Client: The target is the thiamine biosynthesis protein ThiS from Chitinophaga: MEIHVNNKLYAVEQGATLATLLQFIQIPSTKGIAIAVNDQVIPKRSWDNVSLSPSDQVTIIRATQGG

The starting nanobody is: QVQLVESGGGLVQAGGSLRLSCAASGNISSGYNVGWYRQTPGSQRELVATIQRSKGYDAGNTNYVDSVKGRFTISGDNAKNTVYLQMSSLKPEDTAVYYCNLNTMSASSGRVYAYWGQGTQVTVSS

Predicted starting complex, target first:
């Protein structure tokens, strides 16, 4: 299935959650980030339990941190 | 089982260029993401760049850490199952062992499986 992350298209599998999505796309740290799905903020405690659907719009916002 | 082999490292003067390759072999399912990481002694591996690889599409979604933006370019060749890191304007602080990482997602569970290469040394002299 296809979803959007920060307006970029990603192919993921059925059963993907916010937590497995972050691991899959190589997000290096969850510290200082907030995530919204379809403009609804999802608290970090729920990321393991939020399943993604086709065409979901995922927005990741992070505090600025240099590499 | 997926195996990754990095190559293209070496010694280069500051301002120079290198191209790293990450060749993947074994059973690779459709859709995976590749990251280049680097590590110096006594530090954790840090992400450098990522690229999304899709079966039948070179989607090309790429991301870079700020310290390498404008200097490094990640790209892929689906026919060879190979991902490249083109490094330009190299600086001594880019000296590290560079690793590639490949993440797949299970179609039955959505779980992520990660594979790592052995690393290739990049040394940038002043």
């Amino acid at each position: 299935m296809e979803i959007h992350v920060n307006n970029k298209l990603y192919a993921v599998e059925q059963g993907a959650t916010l937590a497995t999505l972050l691991q899959f796309i190589q997000i290096p740290s969850t510290k200082g980030i907030a995530i919204a799905v379809n403009d609804q903020v999802i608290p970090k405690r729920s990321w393991d339990n939020v399943s993604l659907s086709p065409s979901d719009q995922v927005t990741i916002i992070r505090a600025t941190q240099g590499g | 089982q997926v195996q990754l082999v990095e190559s293209g490292g070496g010694l280069v003067q500051a301002g120079g260029s290198l191209r790293l390759s990450c060749a993947a072999s074994g059973n690779i399912s459709s859709g995976y993401n590749v990251g280049w990481y680097r590590q110096t002694p006594g530090s954790q591996r840090e992400l450098v760049a990522t690229i999304q690889r899709s079966k039948g599409y070179d989607a090309g979604n790429t991301n870079y850490v700020d310290s390498v933006k404008g200097r490094f370019t990640i790209s892929g060749d689906n026919a060879k199952n190979t991902v490249y890191l083109q490094m330009s304007s190299l600086k001594p602080e880019d000296t590290a062992v560079y690793y590639c990482n490949l993440n797949t997602m299970s179609a039955s569970s959505g779980r992520v499986y990660a594979y790592w290469g052995q690393g290739t040394q990049v040394t940038v002299s002043s």

Consultant: Every structure and binding outcome here is computed, not measured.

Client: Numbering each chain sequentially, what does N103R in the binder's CDR3 do?

Consultant: Predicted affinity increases, and this mutant becomes the incumbent. N103 hydrogen-bonds to the backbone of target Q23 and lies against F24 and Q26. Arginine keeps the Q23 bond, gives up F24 and gains a hydrogen bond to Q26, while binder N101 loses one to that residue. The longer donor may suit this polar patch better.

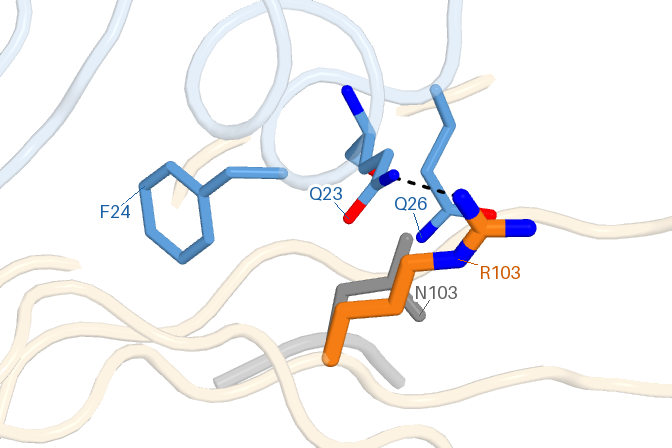
N103R beside target Q23, F24 and Q26, with the old side chain gray, the new one orange and the target blue. In every panel, a dashed line is a polar contact in that particular model; only those that persist from model to model count as bonds in the text.

Client: What about G35A+T50R+S109G+G110A, across all three CDRs?

Consultant: It underperforms badly in silico and is dropped. In the incumbent, G35 and T50 graze target Q26, S109 grazes target Q14 and G15, and the G110 backbone hydrogen-bonds to target T20. The mutant cannot be placed reliably, so crowding near Q26 is only a guess.

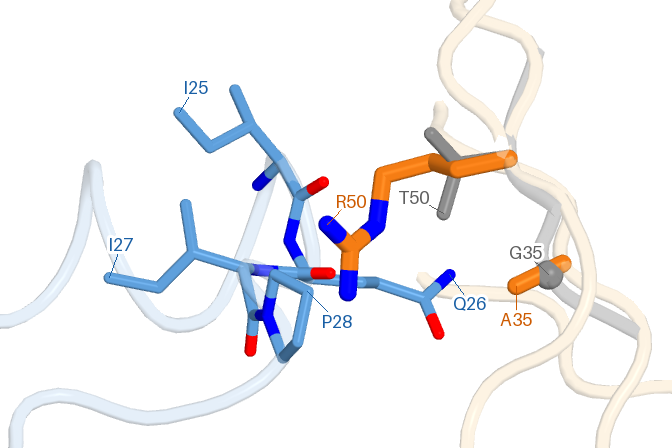
T50R and G35A laid onto the earlier pose, near target I25, Q26 and P28.

Client: And N33V in CDR1?

Consultant: It outperforms the incumbent in silico and is kept. Like asparagine, valine rests against target F24 and I25 and bonds to Q26 through its backbone. It also packs against Q26, although binder N101 loses its backbone bond there. A nonpolar side chain plausibly matches the hydrophobic F24 and I25 better than an amide does.

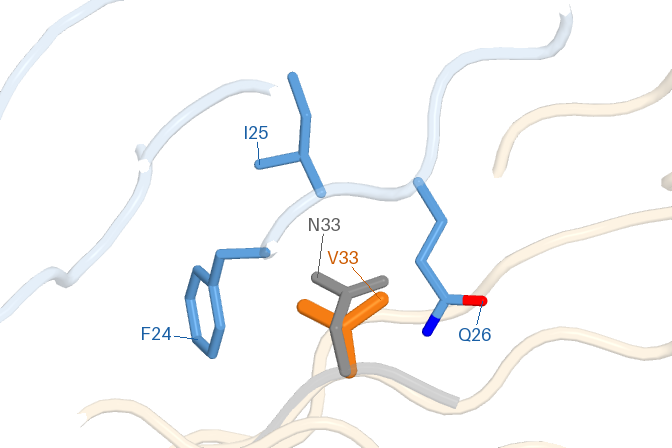
N33V with target F24, I25 and Q26.

Client: How does G31N+A107H+S109T fare, in CDR1 and CDR3?

Consultant: Predicted affinity increases, and all three carry forward. G31 only brushes target F24, whereas N31 sits against target A11 and hydrogen-bonds to its backbone and to E13. H107 replaces alanine's packing against target E13 with a hydrogen bond, and T109 stays peripheral. Binder Q52 also gains contact with A11, and N101 regains its backbone bond. Offering donors to the acidic E13 may help, but no substitution is isolated.

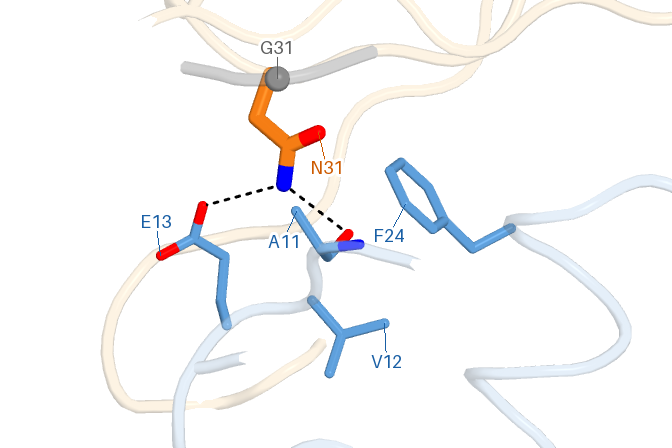
G31N with target A11, E13 and F24.

Client: What happens with Y32T+Y57F+S106Y+T109K, spread over the CDRs?

Consultant: Predicted affinity decreases sharply, so the incumbent stays. Its Y57 lies against target E2 and A11, while Y32 skims target F24, and S106 and T109 skim the target loop around Q14. Bulkier residues might not fit beside that loop, but no dependable complex emerges to show it.

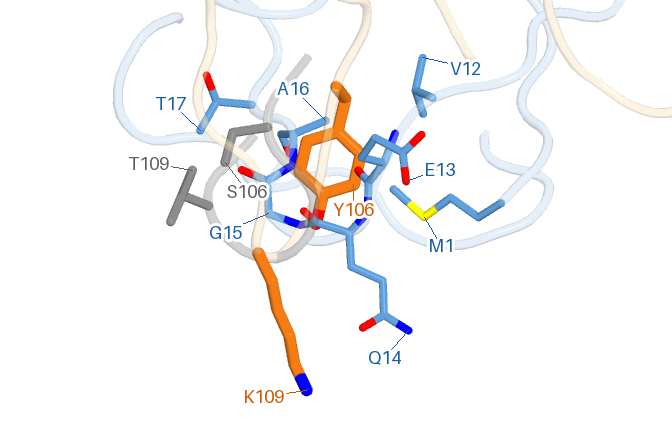
S106Y and T109K laid onto the earlier pose, near target E13, Q14 and G15.

Client: And N31Y+V33E+G110R+V112A, in CDR1 and CDR3?

Consultant: This one underperforms by a wide margin in silico and is discarded. Its binding geometry is uncertain, leaving several suspects. It removes the N31 amide, puts a charge beside target F24 and I25, enlarges a glycine whose backbone bonds to target Q14 and T20, and trims the valine covering target T20, Q23 and F24.

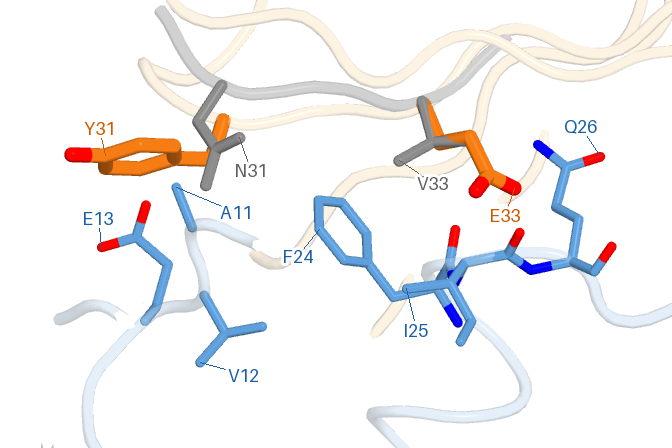
N31Y and V33E laid onto the earlier pose, near target A11, E13, F24 and I25.

Client: What does T104A in CDR3 do alone?

Consultant: Predicted affinity decreases, so the incumbent is unchanged. Threonine and alanine both make only glancing contact with target F24, which explains little. Binder N31 loses its hydrogen bond to target E13, suggesting an indirect effect on loop position.

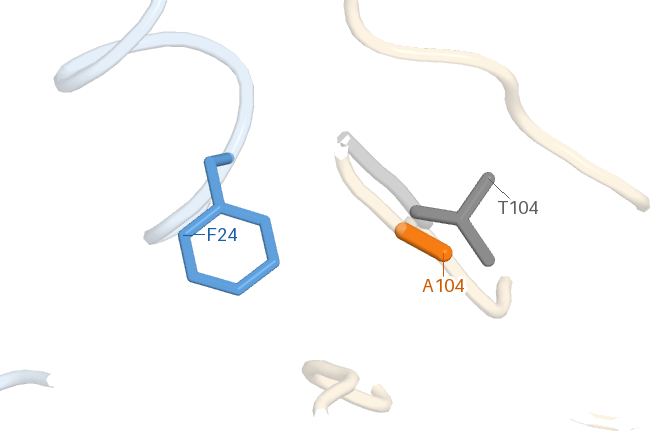
T104A with target F24.

Client: And N31D in CDR1?

Consultant: It underperforms heavily in silico, and N31 stays. Aspartate still rests on target A11, but loses the hydrogen bonds to the A11 backbone and E13. Binder Q52 and N101 also lose contacts, though H107 gains packing against E13. The likely trouble is that a donor becomes a negative charge next to the target's own carboxylate.

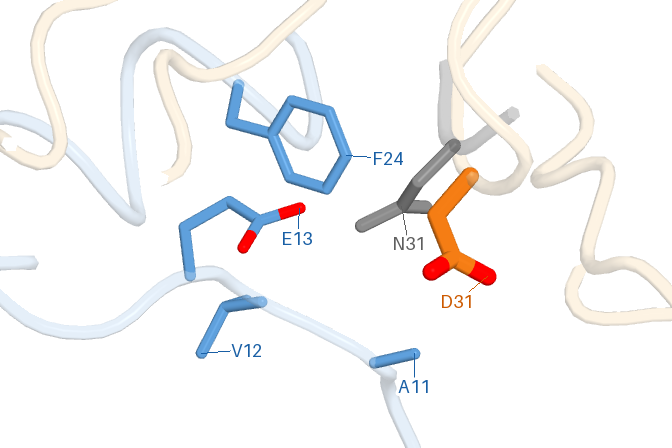
N31D with target A11, V12 and E13.

Client: How about Y32E+Y57F+N101S, one in each CDR?

Consultant: A large decrease in predicted affinity rules it out. E32, like tyrosine, hardly reaches target F24. F57 lacks tyrosine's steady contact with target E2 and A11, and S101 loses the backbone bond to target Q26. Either loss, or the new charge, could contribute.

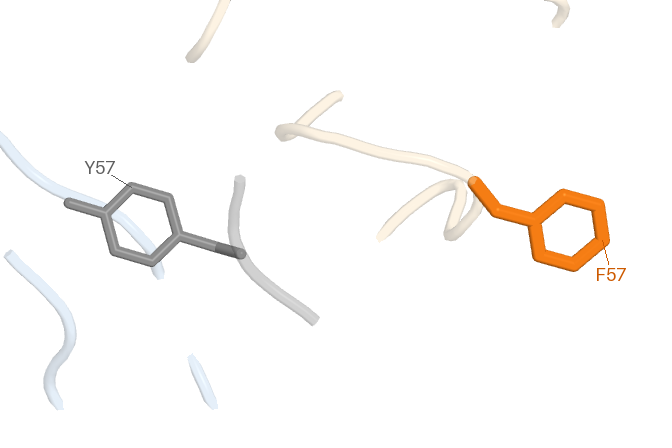
Y57F, with the old binder laid onto the new pose and no target residue near enough to draw.

Client: What of N31R+Y32V+D58R+R103H, again across the CDRs?

Consultant: The mutant underperforms severely in silico and is set aside. Y32 and D58 only graze target F24 and E2, respectively, but N31 bonds to target A11 and E13, and R103 to the target Q23 backbone. Replacing those two donors could be costly, though the modelled complex is too uncertain to say.

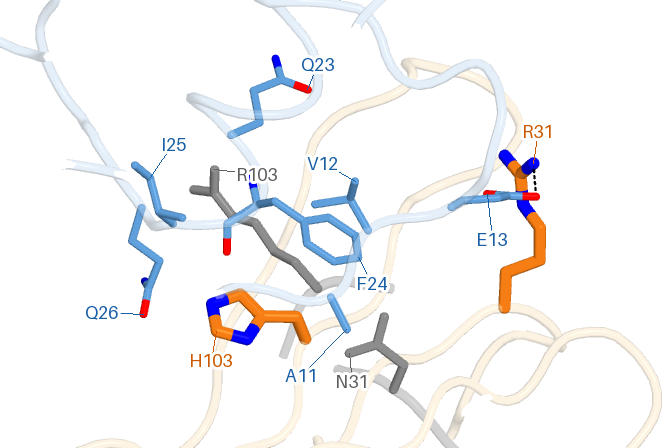
R103H and N31R with target A11, E13, Q23 and Q26.

Client: And N31I by itself?

Consultant: Predicted affinity decreases steeply, so asparagine remains. No trustworthy placement is found for this mutant. Isoleucine's side chain cannot hydrogen-bond to target A11 or E13, but neither could the original glycine offer such bonds, so its branched bulk may also strain CDR1.

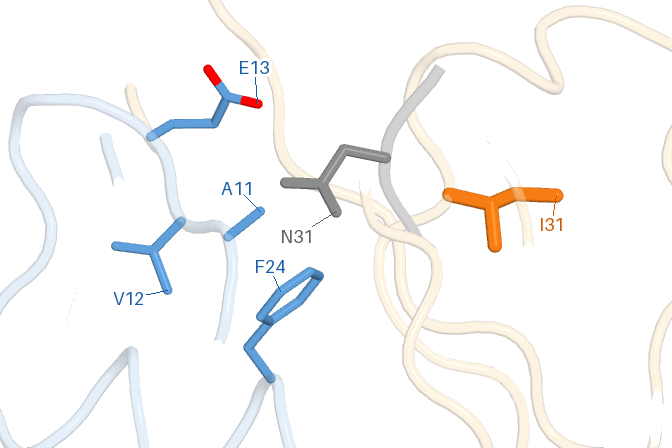
N31I laid onto the earlier pose, near target A11 and E13.

Client: What does G35L in CDR1 do?

Consultant: It greatly underperforms in silico, and glycine is retained. Leucine packs against target Q26, which glycine scarcely reaches. However, binder V33 loses its contact with target I25 and its backbone bond to Q26, and N31 loses its bond to target A11. The added bulk seems to displace neighboring contacts.

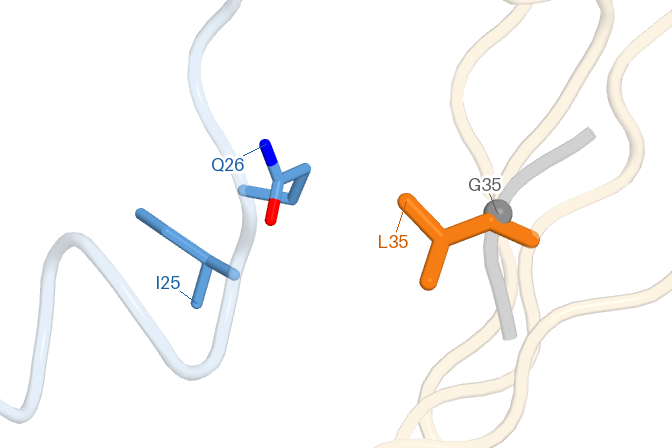
G35L with target I25 and Q26.

Client: And T50V+Y57L+S108Y+V112T, in CDR2 and CDR3?

Consultant: Predicted affinity decreases greatly, and none is kept. V50 gains packing against target Q26, and T112 trades packing against target T20 for a bond to its backbone. But L57 loses tyrosine's hold on target E2 and A11, and Y108 loses a backbone bond to target Q14. Binder N31, Q52 and N63 shed contacts too, so the cost may be spread widely.

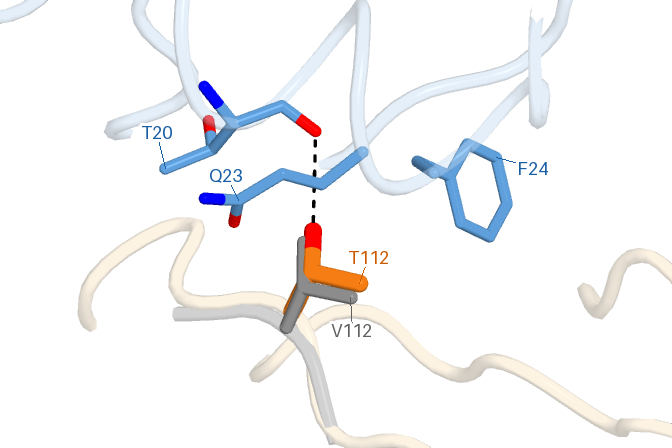
V112T with target T20, Q23 and F24.

Client: How does Q52F+G56Y+T104A+A114S fare, in the same loops?

Consultant: It outperforms the incumbent in silico and replaces it. Q52 touches target A11 and bonds to its backbone, whereas F52 nestles against target Y10, A11 and F24. Binder Y57 gains contact with target L9, while N31 loses its hydrogen bonds and N63 its bond to target K8. Positions 56 and 114 make no lasting contact, and T104A was unfavorable alone. Aromatic packing by F52 is therefore a plausible explanation, though this mutant doesn't isolate it.

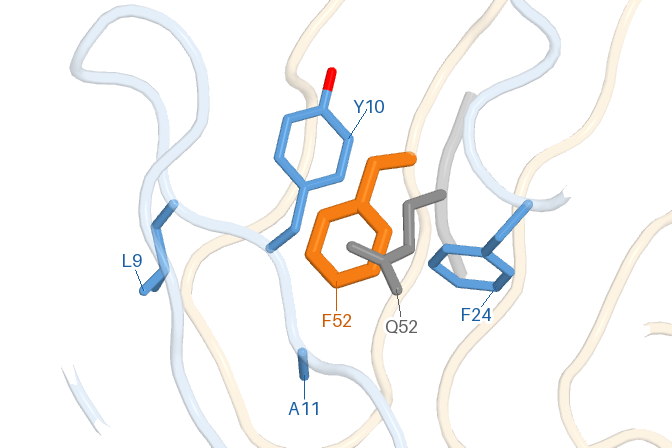
Q52F with target Y10, A11 and F24.

Client: What about F52I in CDR2?

Consultant: Predicted affinity decreases drastically, so F52 stays. Isoleucine is also hydrophobic, yet gives no convincing bound arrangement. Spanning target Y10, A11 and F24 probably depends on the ring's reach and flat shape.

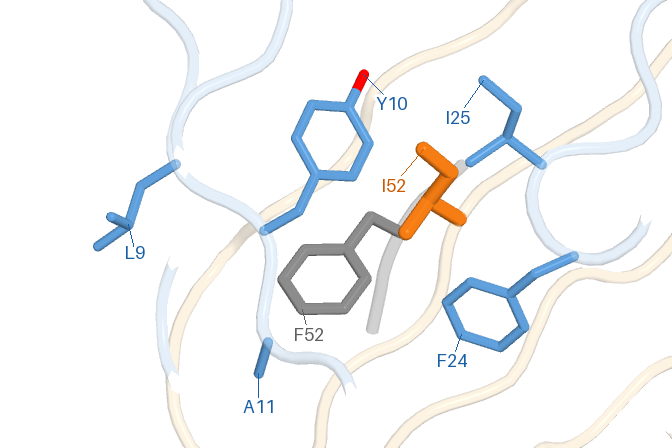
F52I laid onto the earlier pose, near target Y10, A11 and F24.

Client: And G35R+N101D+V112I, in CDR1 and CDR3?

Consultant: It underperforms by far in silico and is dropped. G35 and N101 sit just within reach of target Q26, and V112 lies against target T20, Q23 and F24. The new contacts are unresolved, but arginine at 35 may crowd the site as leucine appears to.

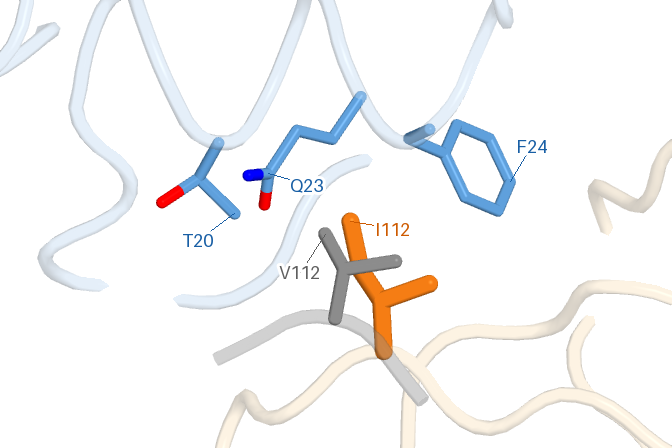
V112I with target T20, Q23 and F24.

Client: What does Y32I in CDR1 do?

Consultant: Predicted affinity is essentially unchanged, and the incumbent keeps Y32. Both side chains merely brush target F24, consistent with a minor role at the interface. Binder T50 gains packing against target Q26 without evident benefit.

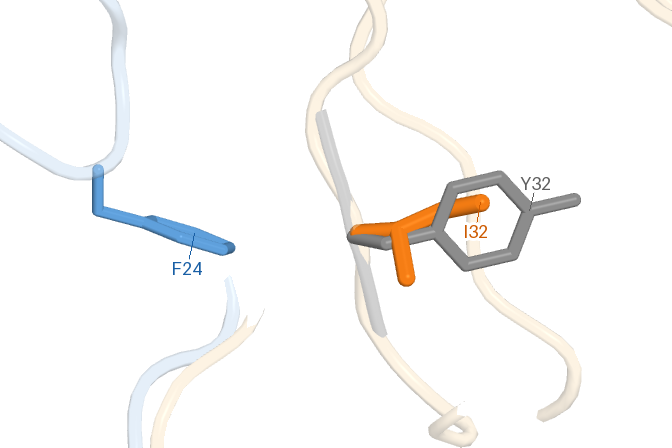
Y32I with target F24.

Client: And N31I+V33P+F52Q, in CDR1 and CDR2?

Consultant: Predicted affinity decreases sharply, and the incumbent stands. With no reliable complex, the cause stays open. N31I was already costly alone, and glutamine removes the ring lying against target Y10 and F24. Proline constrains the backbone and lacks its amide hydrogen, which could disturb the bond from position 33 to target Q26.

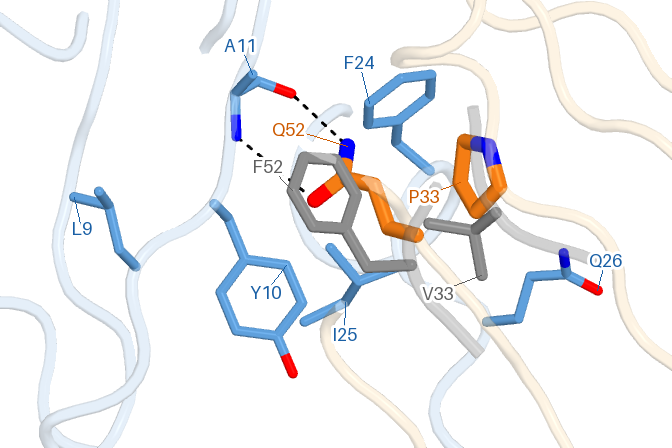
F52Q and V33P with target Y10, A11, F24 and Q26.

Client: Which design is best overall?

Consultant: The one carrying G31N+N33V+Q52F+G56Y+N103R+T104A+A107H+S109T+A114S. It far outperforms the start in silico, and its interface is predicted with confidence. Its sequence is: QVQLVESGGGLVQAGGSLRLSCAASGNISSNYVVGWYRQTPGSQRELVATIFRSKYYDAGNTNYVDSVKGRFTISGDNAKNTVYLQMSSLKPEDTAVYYCNLRAMSHSTGRVYSYWGQGTQVTVSS

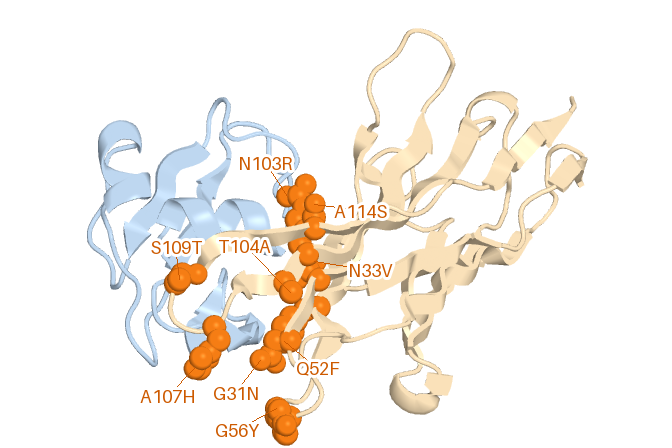
The whole final complex, with the target pale blue, the binder pale orange and side chains that differ from the start as orange spheres.

Client: What does this target want from a binder?

Consultant: The predictions favor nonpolar side chains around target F24: a compact valine at binder position 33, an aromatic ring at 52, and the original M105 and V112. Around that core, they favor a long donor, R103, at the target Q23 backbone and a small neutral amide, N31, against target A11.

The favored design also has H107 bonding to target E13, Y57 against target E2, L9 and A11, and the G110 backbone bonding to target Q14 and T20, though none is varied alone. From the binder's framework, Y37 and L47 meet target Q26 and P28, while N61 and T62 engage the target strand at K8 and L9. These, like M105, are never substituted.

The predictions argue against an acid or a branched hydrophobic residue at 31, bulk at 35, and exchanging the ring at 52 for isoleucine.